# Nanobody substitutions against a PTS EIIA type-1 domain

The target is the PTS EIIA type-1 domain-containing protein from Buchananella hordeovulneris.

Target sequence: MSLRLSSPLSGTIVALPEVPDAAFADELLGPTLAIAPSPGEHAVRAPCAGRVFKLHPHAFVLATADRLVLVHLGIDTLHLRGEGFTLHVAADDAVSAGQLLVTWDTAVARTRGLSPLTPVVALDGSKLRRKAKPGQVVQTGDLLAIWP

Starting nanobody, numbered sequentially along the chain: QVQLVESGGGLVQAGGSLRLSCAASGRTSSLKIMGWFRQAQGKEREFVATIILEIDLPYYTNSVKGRFTISRDDATNTVYLQMNSLKPEDTAIYYCAAGRYVDVKEIYRPGEYDYWGQGTQVTVSS

The predicted pose of the binder on its target:
Amino acid sequence: MSLRLSSPLSGTIVALPEVPDAAFADELLGPTLAIAPSPGEHAVRAPCAGRVFKLHPHAFVLATADRLVLVHLGIDTLHLRGEGFTLHVAADDAVSAGQLLVTWDTAVARTRGLSPLTPVVALDGSKLRRKAKPGQVVQTGDLLAIWP
Amino acid sequence: QVQLVESGGGLVQAGGSLRLSCAASGRTSSLKIMGWFRQAQGKEREFVATIILEIDLPYYTNSVKGRFTISRDDATNTVYLQMNSLKPEDTAIYYCAAGRYVDVKEIYRPGEYDYWGQGTQVTVSS
């Protein structure tokens, strides 16, 4: 069954070479789209329904069936040690598509000189049918891709 | 610039358990992946388990799934391998490995890891 992935936040789709981390830019964790979030604070929402498999202030992994979807909020943002992030769920929670998971003040990352670019990754996937393209403006909930 | 120190190896009867530890020191902020390989006498070094550090996401070779658990302690830069239901074929030198780069399709290859420990012997008697 195919899985529809929606944008977890509002922003602009960027080309992967713009992401300053080779693991994301070269799709080494799986097929990837990256979003440059609009300025300010975001209500980051689940790109799909699932179970919260891994949860950190700066990143989460949702499990649905045999698939894992990673949303990584910014680059190297683990070094913020949670500053700028507020969690609204816990590990192992069941979540619906569009459910609020994290409130993220992107200004904190930017002030610290960290990129706010946000990869959405089909972990260990073989292909992803991308529906949003570099340069495209997206709102939270807009369709990004279909993982067949 | 990263040193890896393993501990926890030893002799155990089949069906038993061991927990291996690998402490990383030095420039650990550059690390993306840490894991375990093993080498039985007369065989090539083979992948056991690894964890993508930033997202705490584990991967395992098929022969250890359900028996071994890899985990980490963020505060101490230490990775653990809990080895349950040990079998004689698990007998090997176990090496901790760490890399500054991660490619999930290549995590099983020793060449993808930049730093290695000295190894710790695990012997499982029948």
């Amino acid at each position: 069954m195919s899985l529809r992935l929606s944008s977890p936040l509002s922003g602009t789709i960027v080309a992967l070479p713009e992401v300053p981390d080779a693991a994301f830019a070269d799709e080494l964790l799986g097929p990837t789209l990256a979003i440059a979030p609009s300025p300010g604070e975001h209500a980051v929402r689940a790109p799909c329904a699932g179970r919260v498999f891994k949860l950190h202030p700066h990143a989460f992994v949702l499990a649905t069936a045999d698939r894992l979807v990673l949303v990584h909020l910014g680059i190297d943002t683990l070094h913020l040690r949670g500053e700028g992030f507020t969690l609204h769920v816990a590990a192992d929670d069941a979540v619906s598509a569009g459910q609020l998971l994290v409130t993220w003040d992107t200004a904190v990352a930017r002030t610290r000189g960290l990129s706010p670019l946000t990869p959405v990754v089909a972990l260990d996937g073989s292909k992803l049918r991308r529906k949003a393209k570099p340069g495209q403006v997206v709102q939270t909930g807009d369709l990004l891709a279909i993982w067949p | 610039q990263v040193q890896l120190v393993e501990s926890g190896g030893g002799l155990v009867q089949a069906g038993g358990s061991l927990r291996l530890s690998c402490a990383a020191s030095g420039r650990t902020s550059s690390l993306k992946i840490m894991g375990w390989f093993r080498q039985a006498q007369g065989k090539e070094r083979e992948f056991v388990a690894t964890i993508i550090l930033e997202i705490d996401l584990p991967y395992y070779t098929n022969s250890v799934k359900g028996r071994f658990t890899i985990s980490r302690d963020d505060a101490t830069n230490t990775v653990y391998l809990q080895m349950n239901s040990l079998k004689p074929e698990d007998t090997a030198i176990y090496y901790c490995a760490a890399g500054r780069y991660v490619d999930v399709k290549e995590i099983y290859r020793p060449g993808e890891y930049d730093y290695w420990g000295q190894g710790t012997q695990v012997t499982v008697s029948s």

All structures and outcomes here are predictions from a structural model, and none has been checked by experiment.

## CDR3 at target Leu28

The first design makes the substitution Asp103Leu in the nanobody's CDR3, where the aspartate rests against target Leu28. It is predicted to bind much more weakly than the starting sequence. The model finds no reliable placement for it, so there are no new contacts to read. Leucine looks like a natural partner for another leucine, but the aspartate may be helping to shape the loop.

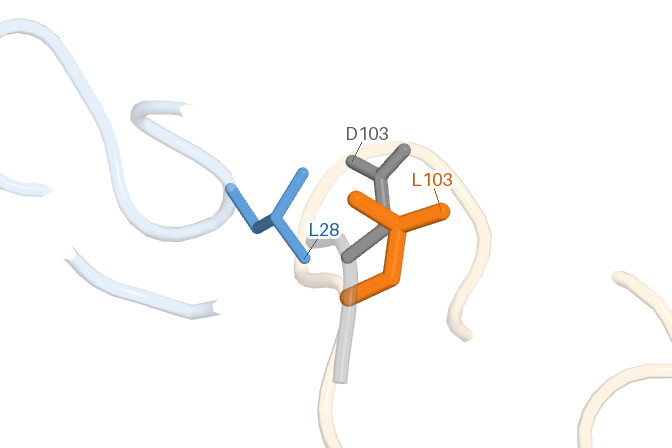
Asp103Leu beside target Leu28, with the old side chain in gray, the new one in orange and target residues in blue. Only one of the repeated predictions is pictured each time, with dashes for its possible hydrogen bonds; a bond that most other predictions lack is treated as absent in the text.

## CDR2 at the target's histidines and Lys54

Glu54Val replaces a CDR2 glutamate that hydrogen bonds to target His72, packs against His72 and Leu78, and lies close to the like charge of target Asp21. Its backbone also bonds to target His58. The prediction is weaker binding. Valine keeps only the packing on His72, and although binder Ile52 and Ile55 pick up hydrophobic contacts, binder Asp56 loses its salt bridge to target Lys54. Removing the repulsion apparently does not pay for the lost polar interactions.

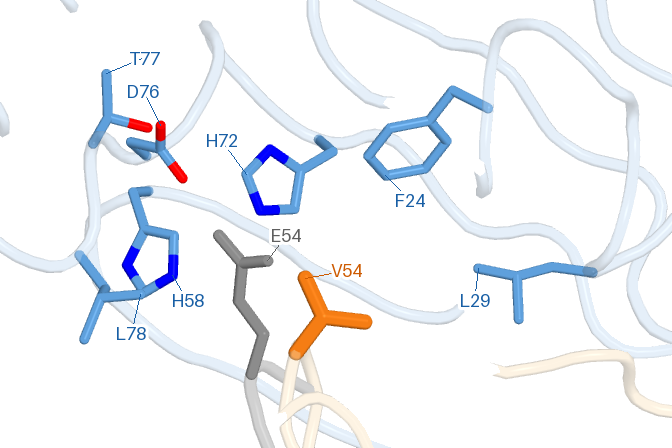
Glu54Val with target His58, His72, Leu78 and nearby residues.

Next door, Ile55Phe changes a residue that leans on target Leu70. Predicted binding stays about the same. The ring spreads across target Ala59, Leu70 and His72, and the residue's backbone bonds to target His56. Meanwhile binder Glu54 trades its backbone bond to target His58 for a side-chain bond and leaves the repulsion with Asp21 behind, while binder Asp56 loses its salt bridge. Gains and losses may simply cancel, and the isoleucine stays.

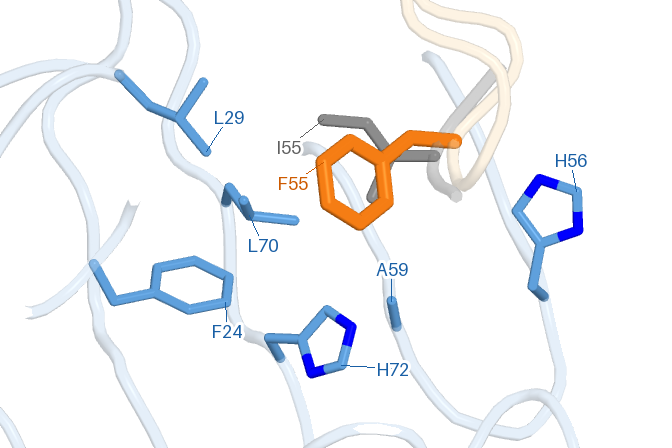
Ile55Phe among target His56, Ala59, Leu70 and His72.

Asp56Leu removes an aspartate that holds target Lys54 through both a salt bridge and a backbone hydrogen bond. This design is expected to bind more weakly. Leucine retains the backbone bond and packs against target His56, but cannot pair with a positive charge, which suggests that an acidic group suits this spot better.

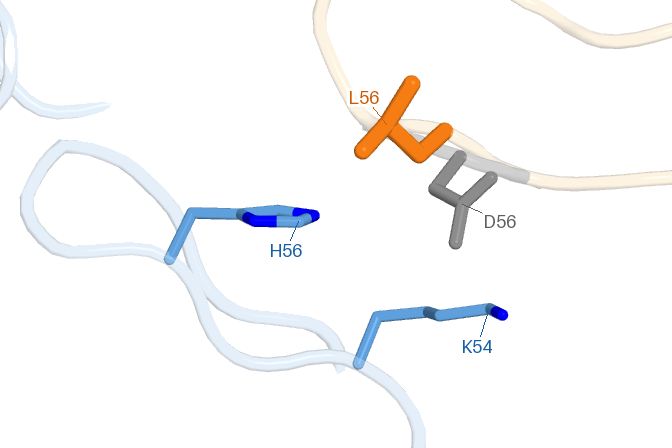
Asp56Leu next to target Lys54 and His56.

## CDR2 and CDR3 at target Lys54, Leu28 and Leu29

The following design combines Asp56Leu with Tyr101Ser and Val102Pro. In the parent sequence, Asp56 pairs with target Lys54, Tyr101 lies against target Leu28, and Val102 touches target Leu29. Much weaker binding is predicted, and the complex has no dependable arrangement. Asp56Leu alone is less damaging, so the CDR3 pair probably adds to the loss, perhaps by removing packing or bending the backbone. Their separate effects are unknown.

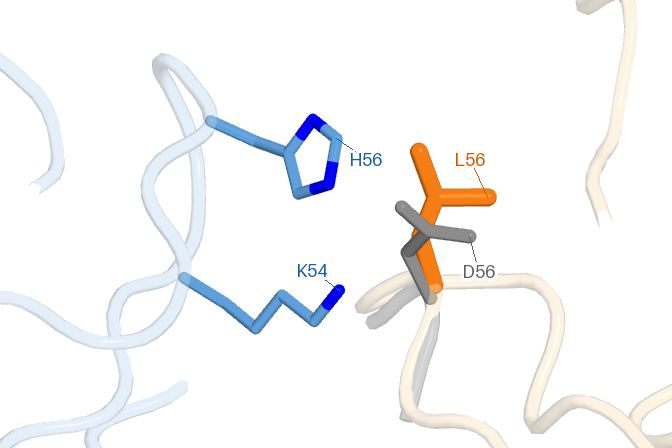
Asp56Leu, from the combined design, with target Lys54 and His56.

Asp103Met puts a flexible hydrophobic chain in place of the aspartate that sits against target Leu28. It is predicted to bind far more weakly, again without a trustworthy docking. Since both leucine and methionine fare poorly, position 103 seems to need something short or polar, although the contact with Leu28 does not explain why. The starting sequence remains the parent.

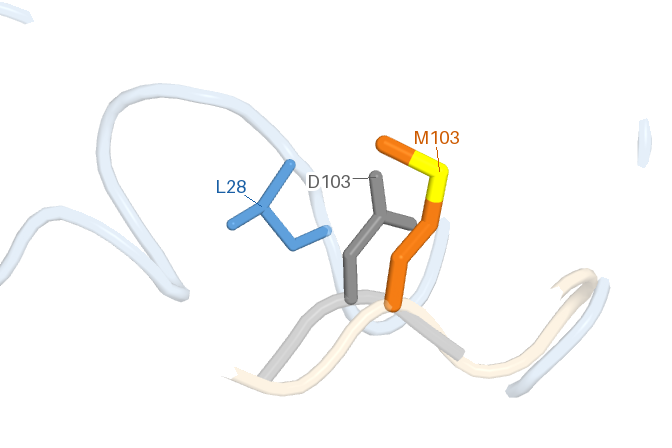
Asp103Met beside target Leu28.

## CDR2 at target His58 and His72

Glu54Asp shortens, by one methylene, the acidic side chain that bonds to target His72, touches Leu78 and approaches Asp21. The model predicts much tighter binding, and this design becomes the parent sequence.

The aspartate hydrogen bonds to both target His58 and His72, keeps the backbone bond to His58, and no longer crowds the charge of Asp21. Binder Tyr59 also settles against target Asp124. The shorter chain probably places the carboxylate where the histidines can share it without the repulsion. That appears to outweigh losing the Leu78 contact and the salt bridge from binder Asp56.

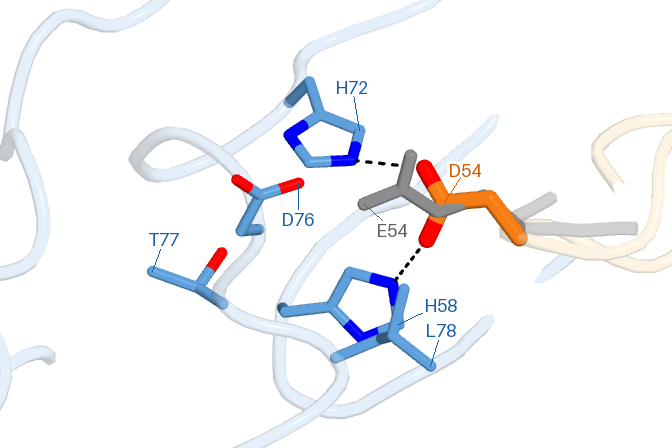
Glu54Asp with target His58, His72, Asp76, Thr77 and Leu78.

## CDR3 along target Leu28, Leu29 and Asp124

Val104Thr alters a residue that makes a backbone-to-backbone hydrogen bond with target Leu28 and packs against target Leu29 and Asp124. Binding is predicted to be tighter, so the threonine is carried forward. It preserves the backbone bond and the Leu29 packing, while its hydroxyl bonds to Asp124 and the Leu28 backbone. Threonine has nearly the shape of valine, so the gain likely comes from giving those polar groups a partner within the same space.

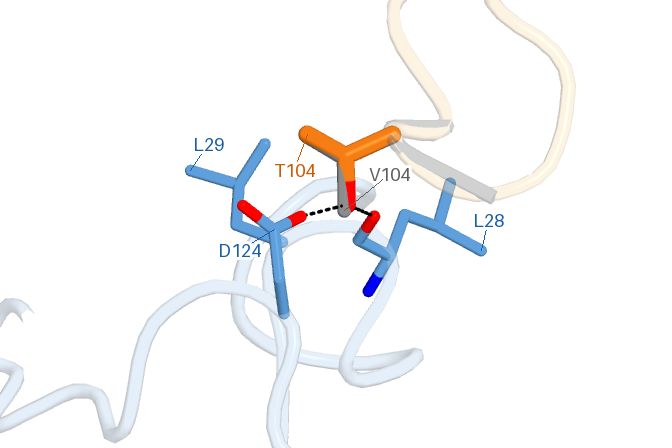
Val104Thr with target Leu28, Leu29 and Asp124.

Arg100Pro, Asp103Asn and Glu112Leu come together in the next design. Of the old residues, only Asp103 makes steady contact with the target, at Leu28. This combination is predicted to bind more tightly, and all three substitutions enter the parent sequence.

Asn103 still rests on Leu28, and neither Pro100 nor Leu112 settles against the target, so the contacts do not explain the gain. A change in loop shape or stiffness is possible, but no single substitution can take the credit. At least in this setting, position 103 can do without its charge while remaining small and polar.

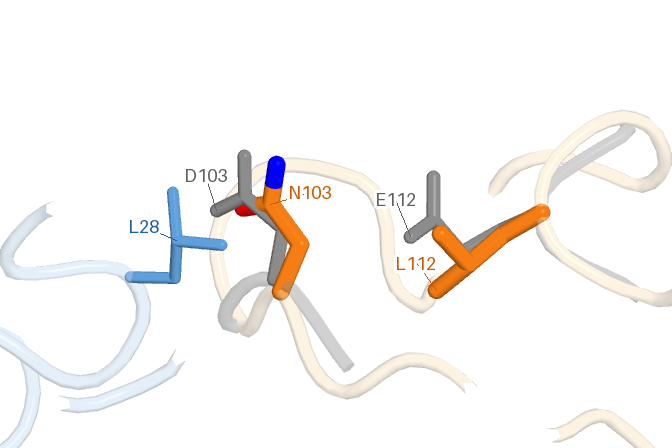
Asp103Asn and Glu112Leu, shown with target Leu28.

## The polar contacts of CDR2 and CDR3

Another design carries Asp54Ser, Pro58Ala and Thr104Ile. Binder Asp54 bonds to target His58 and His72, Pro58 only grazes target Lys54, and Thr104 bonds to target Asp124 and the Leu28 backbone. Predicted binding is much weaker.

Ser54 and Ile104 keep their backbone hydrogen bonds, but the side-chain bonds disappear, and Ala58 makes no lasting contact. Binder Tyr59 lets go of target Asp124, and binder Leu57 leaves target Leu123. A new salt bridge from binder Lys32 to target Asp76 evidently cannot make up for all this.

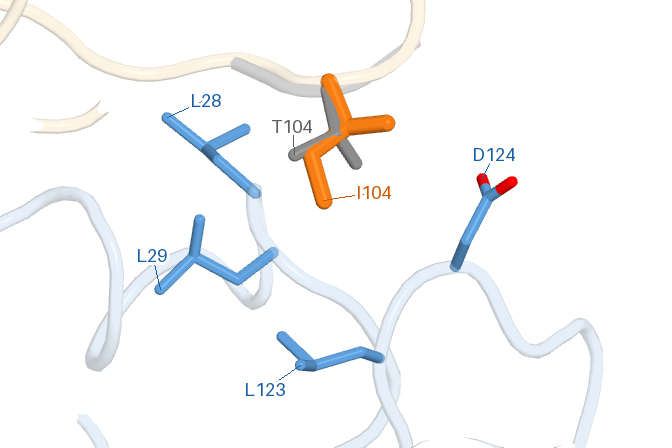
Thr104Ile, from the combined design, with target Leu28, Leu29, Leu123 and Asp124.

Asp54Ser is then made alone, replacing the carboxylate shared by target His58 and His72. It too is expected to bind much more weakly than the parent sequence. Only the backbone bond to His58 survives. Serine is uncharged and probably too short to bridge the histidines, so polarity alone seems insufficient. This substitution could account for much of the preceding design's loss, which leaves the effects of Pro58Ala and Thr104Ile uncertain.

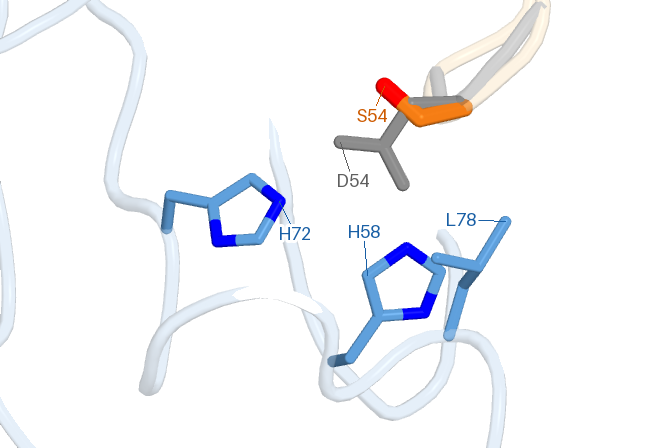
Asp54Ser with target His58, His72 and Leu78.

Asp56Glu lengthens a residue that, in the current parent, packs against target His56 and bonds through its backbone to target Lys54. The prediction is essentially unchanged binding, and the aspartate stays. Glutamate makes the same contacts. Together with the leucine result, this suggests that negative charge near Lys54 matters more than exact length, even without a persistent salt bridge.

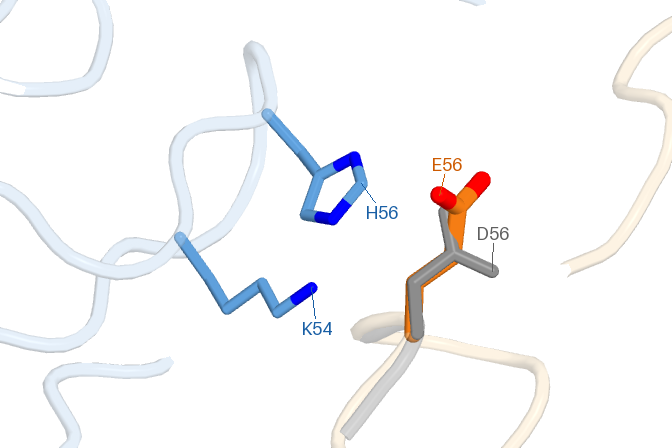
Asp56Glu next to target Lys54 and His56.

## Around target Phe53, Leu123 and Asp124

Asp54Tyr, Leu57Tyr and Thr104Ile change, respectively, the partner of target His58 and His72, the leucine against target Phe53 and Leu123, and the hydroxyl bonded to target Asp124 and Leu28. The model predicts much weaker binding.

There is plenty of new packing. Tyr54 meets target Phe24, His72 and Leu78, Tyr57 keeps Phe53 while exchanging Leu123 for Leu68, and Ile104 lies against Leu28, Leu29 and Asp124. Binder Asp56 even regains its salt bridge. However, the side-chain hydrogen bonds at binder positions 54 and 104 are gone, as is the backbone bond from binder Ile55 to target His56. Extra bulk seems a poor replacement for them, though the blame cannot be divided among the substitutions.

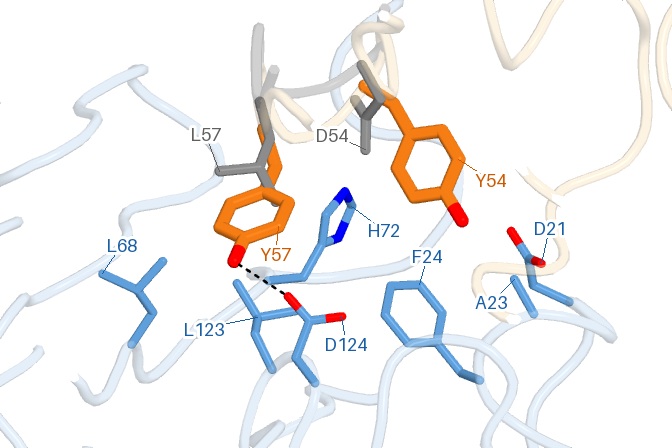
Asp54Tyr and Leu57Tyr amid target residues including Phe24, Leu68, His72 and Leu123.

Tyr59Val removes a ring that both packs against and hydrogen bonds to target Asp124. This design is predicted to bind far more weakly. Valine makes no stable contact with the target, and binder Leu57 slips off target Leu123. Binder Asp56 trades its packing on target His56 for the salt bridge to Lys54. The tyrosine probably supplies the reach and the hydroxyl needed for Asp124, and may also steady the neighboring stretch of CDR2.

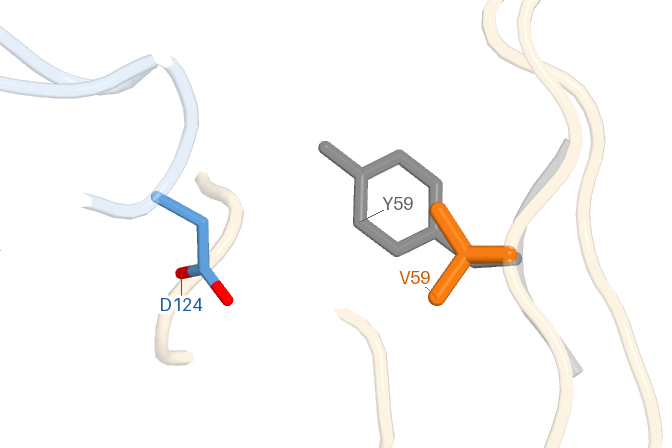
Tyr59Val near target Asp124.

Ile55Gln, Leu57Gln and Asn103Ile are introduced together. Binder Ile55 packs on target Leu70 and bonds through its backbone to target His56, Leu57 covers target Phe53 and Leu123, and Asn103 touches target Leu28. Much weaker binding is predicted, with no convincing model of the complex. The glutamines would bring polar groups onto a hydrophobic surface, while Ile103 echoes the earlier hydrophobic replacements at that position. Either could be responsible.

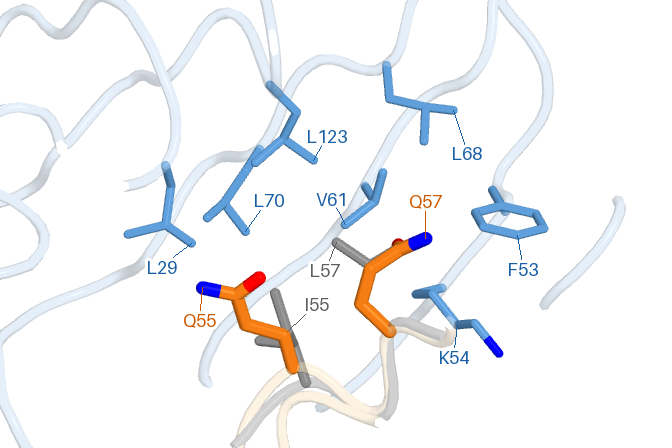
Ile55Gln and Leu57Gln, overlaid on the parent's pose, with target residues including Phe53, Leu68, Leu70 and Leu123.

## The interface as a whole

The best design carries Glu54Asp, Arg100Pro, Asp103Asn, Val104Thr and Glu112Leu. It is predicted to bind much more tightly than the starting nanobody, and its interface is modelled with confidence.

Final sequence: QVQLVESGGGLVQAGGSLRLSCAASGRTSSLKIMGWFRQAQGKEREFVATIILDIDLPYYTNSVKGRFTISRDDATNTVYLQMNSLKPEDTAIYYCAAGPYVNTKEIYRPGLYDYWGQGTQVTVSS

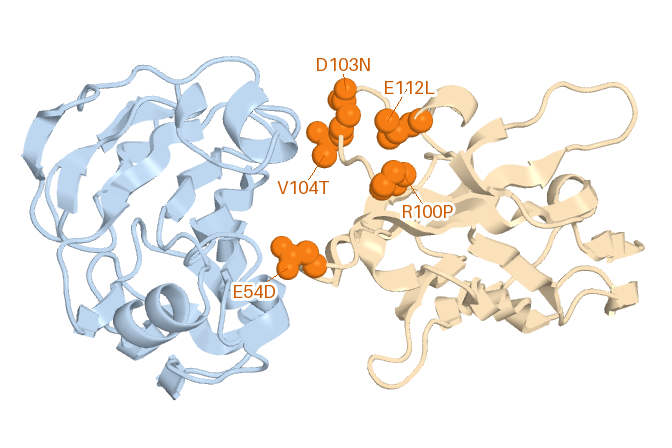
The final complex, with the target in pale blue, the binder in pale orange and the side chains that differ from the start as orange spheres.

The predictions favor well-placed polar groups flanked by hydrophobic packing. In the binder's CDR2, that means aspartate at 54 for target His58 and His72, an acidic residue at 56 near target Lys54, and tyrosine at 59 for target Asp124. Hydrophobic residues at 55 and 57 cover target Leu70, Phe53 and Leu123, with isoleucine and phenylalanine about equal at 55.

In CDR3, they favor threonine at 104, which bonds to target Asp124 and the Leu28 backbone, and a small polar residue at 103, with Val102 resting on target Leu29. Pro100 and Leu112 are supported only as a set with Asn103.

The changes to avoid, on these predictions, are hydrophobic residues at binder positions 56 and 103, loss of the carboxylate at 54, and a short aliphatic side chain at 59. Added packing or an extra salt bridge is not expected to compensate for giving up the hydrogen bonds to the target's histidines and Asp124.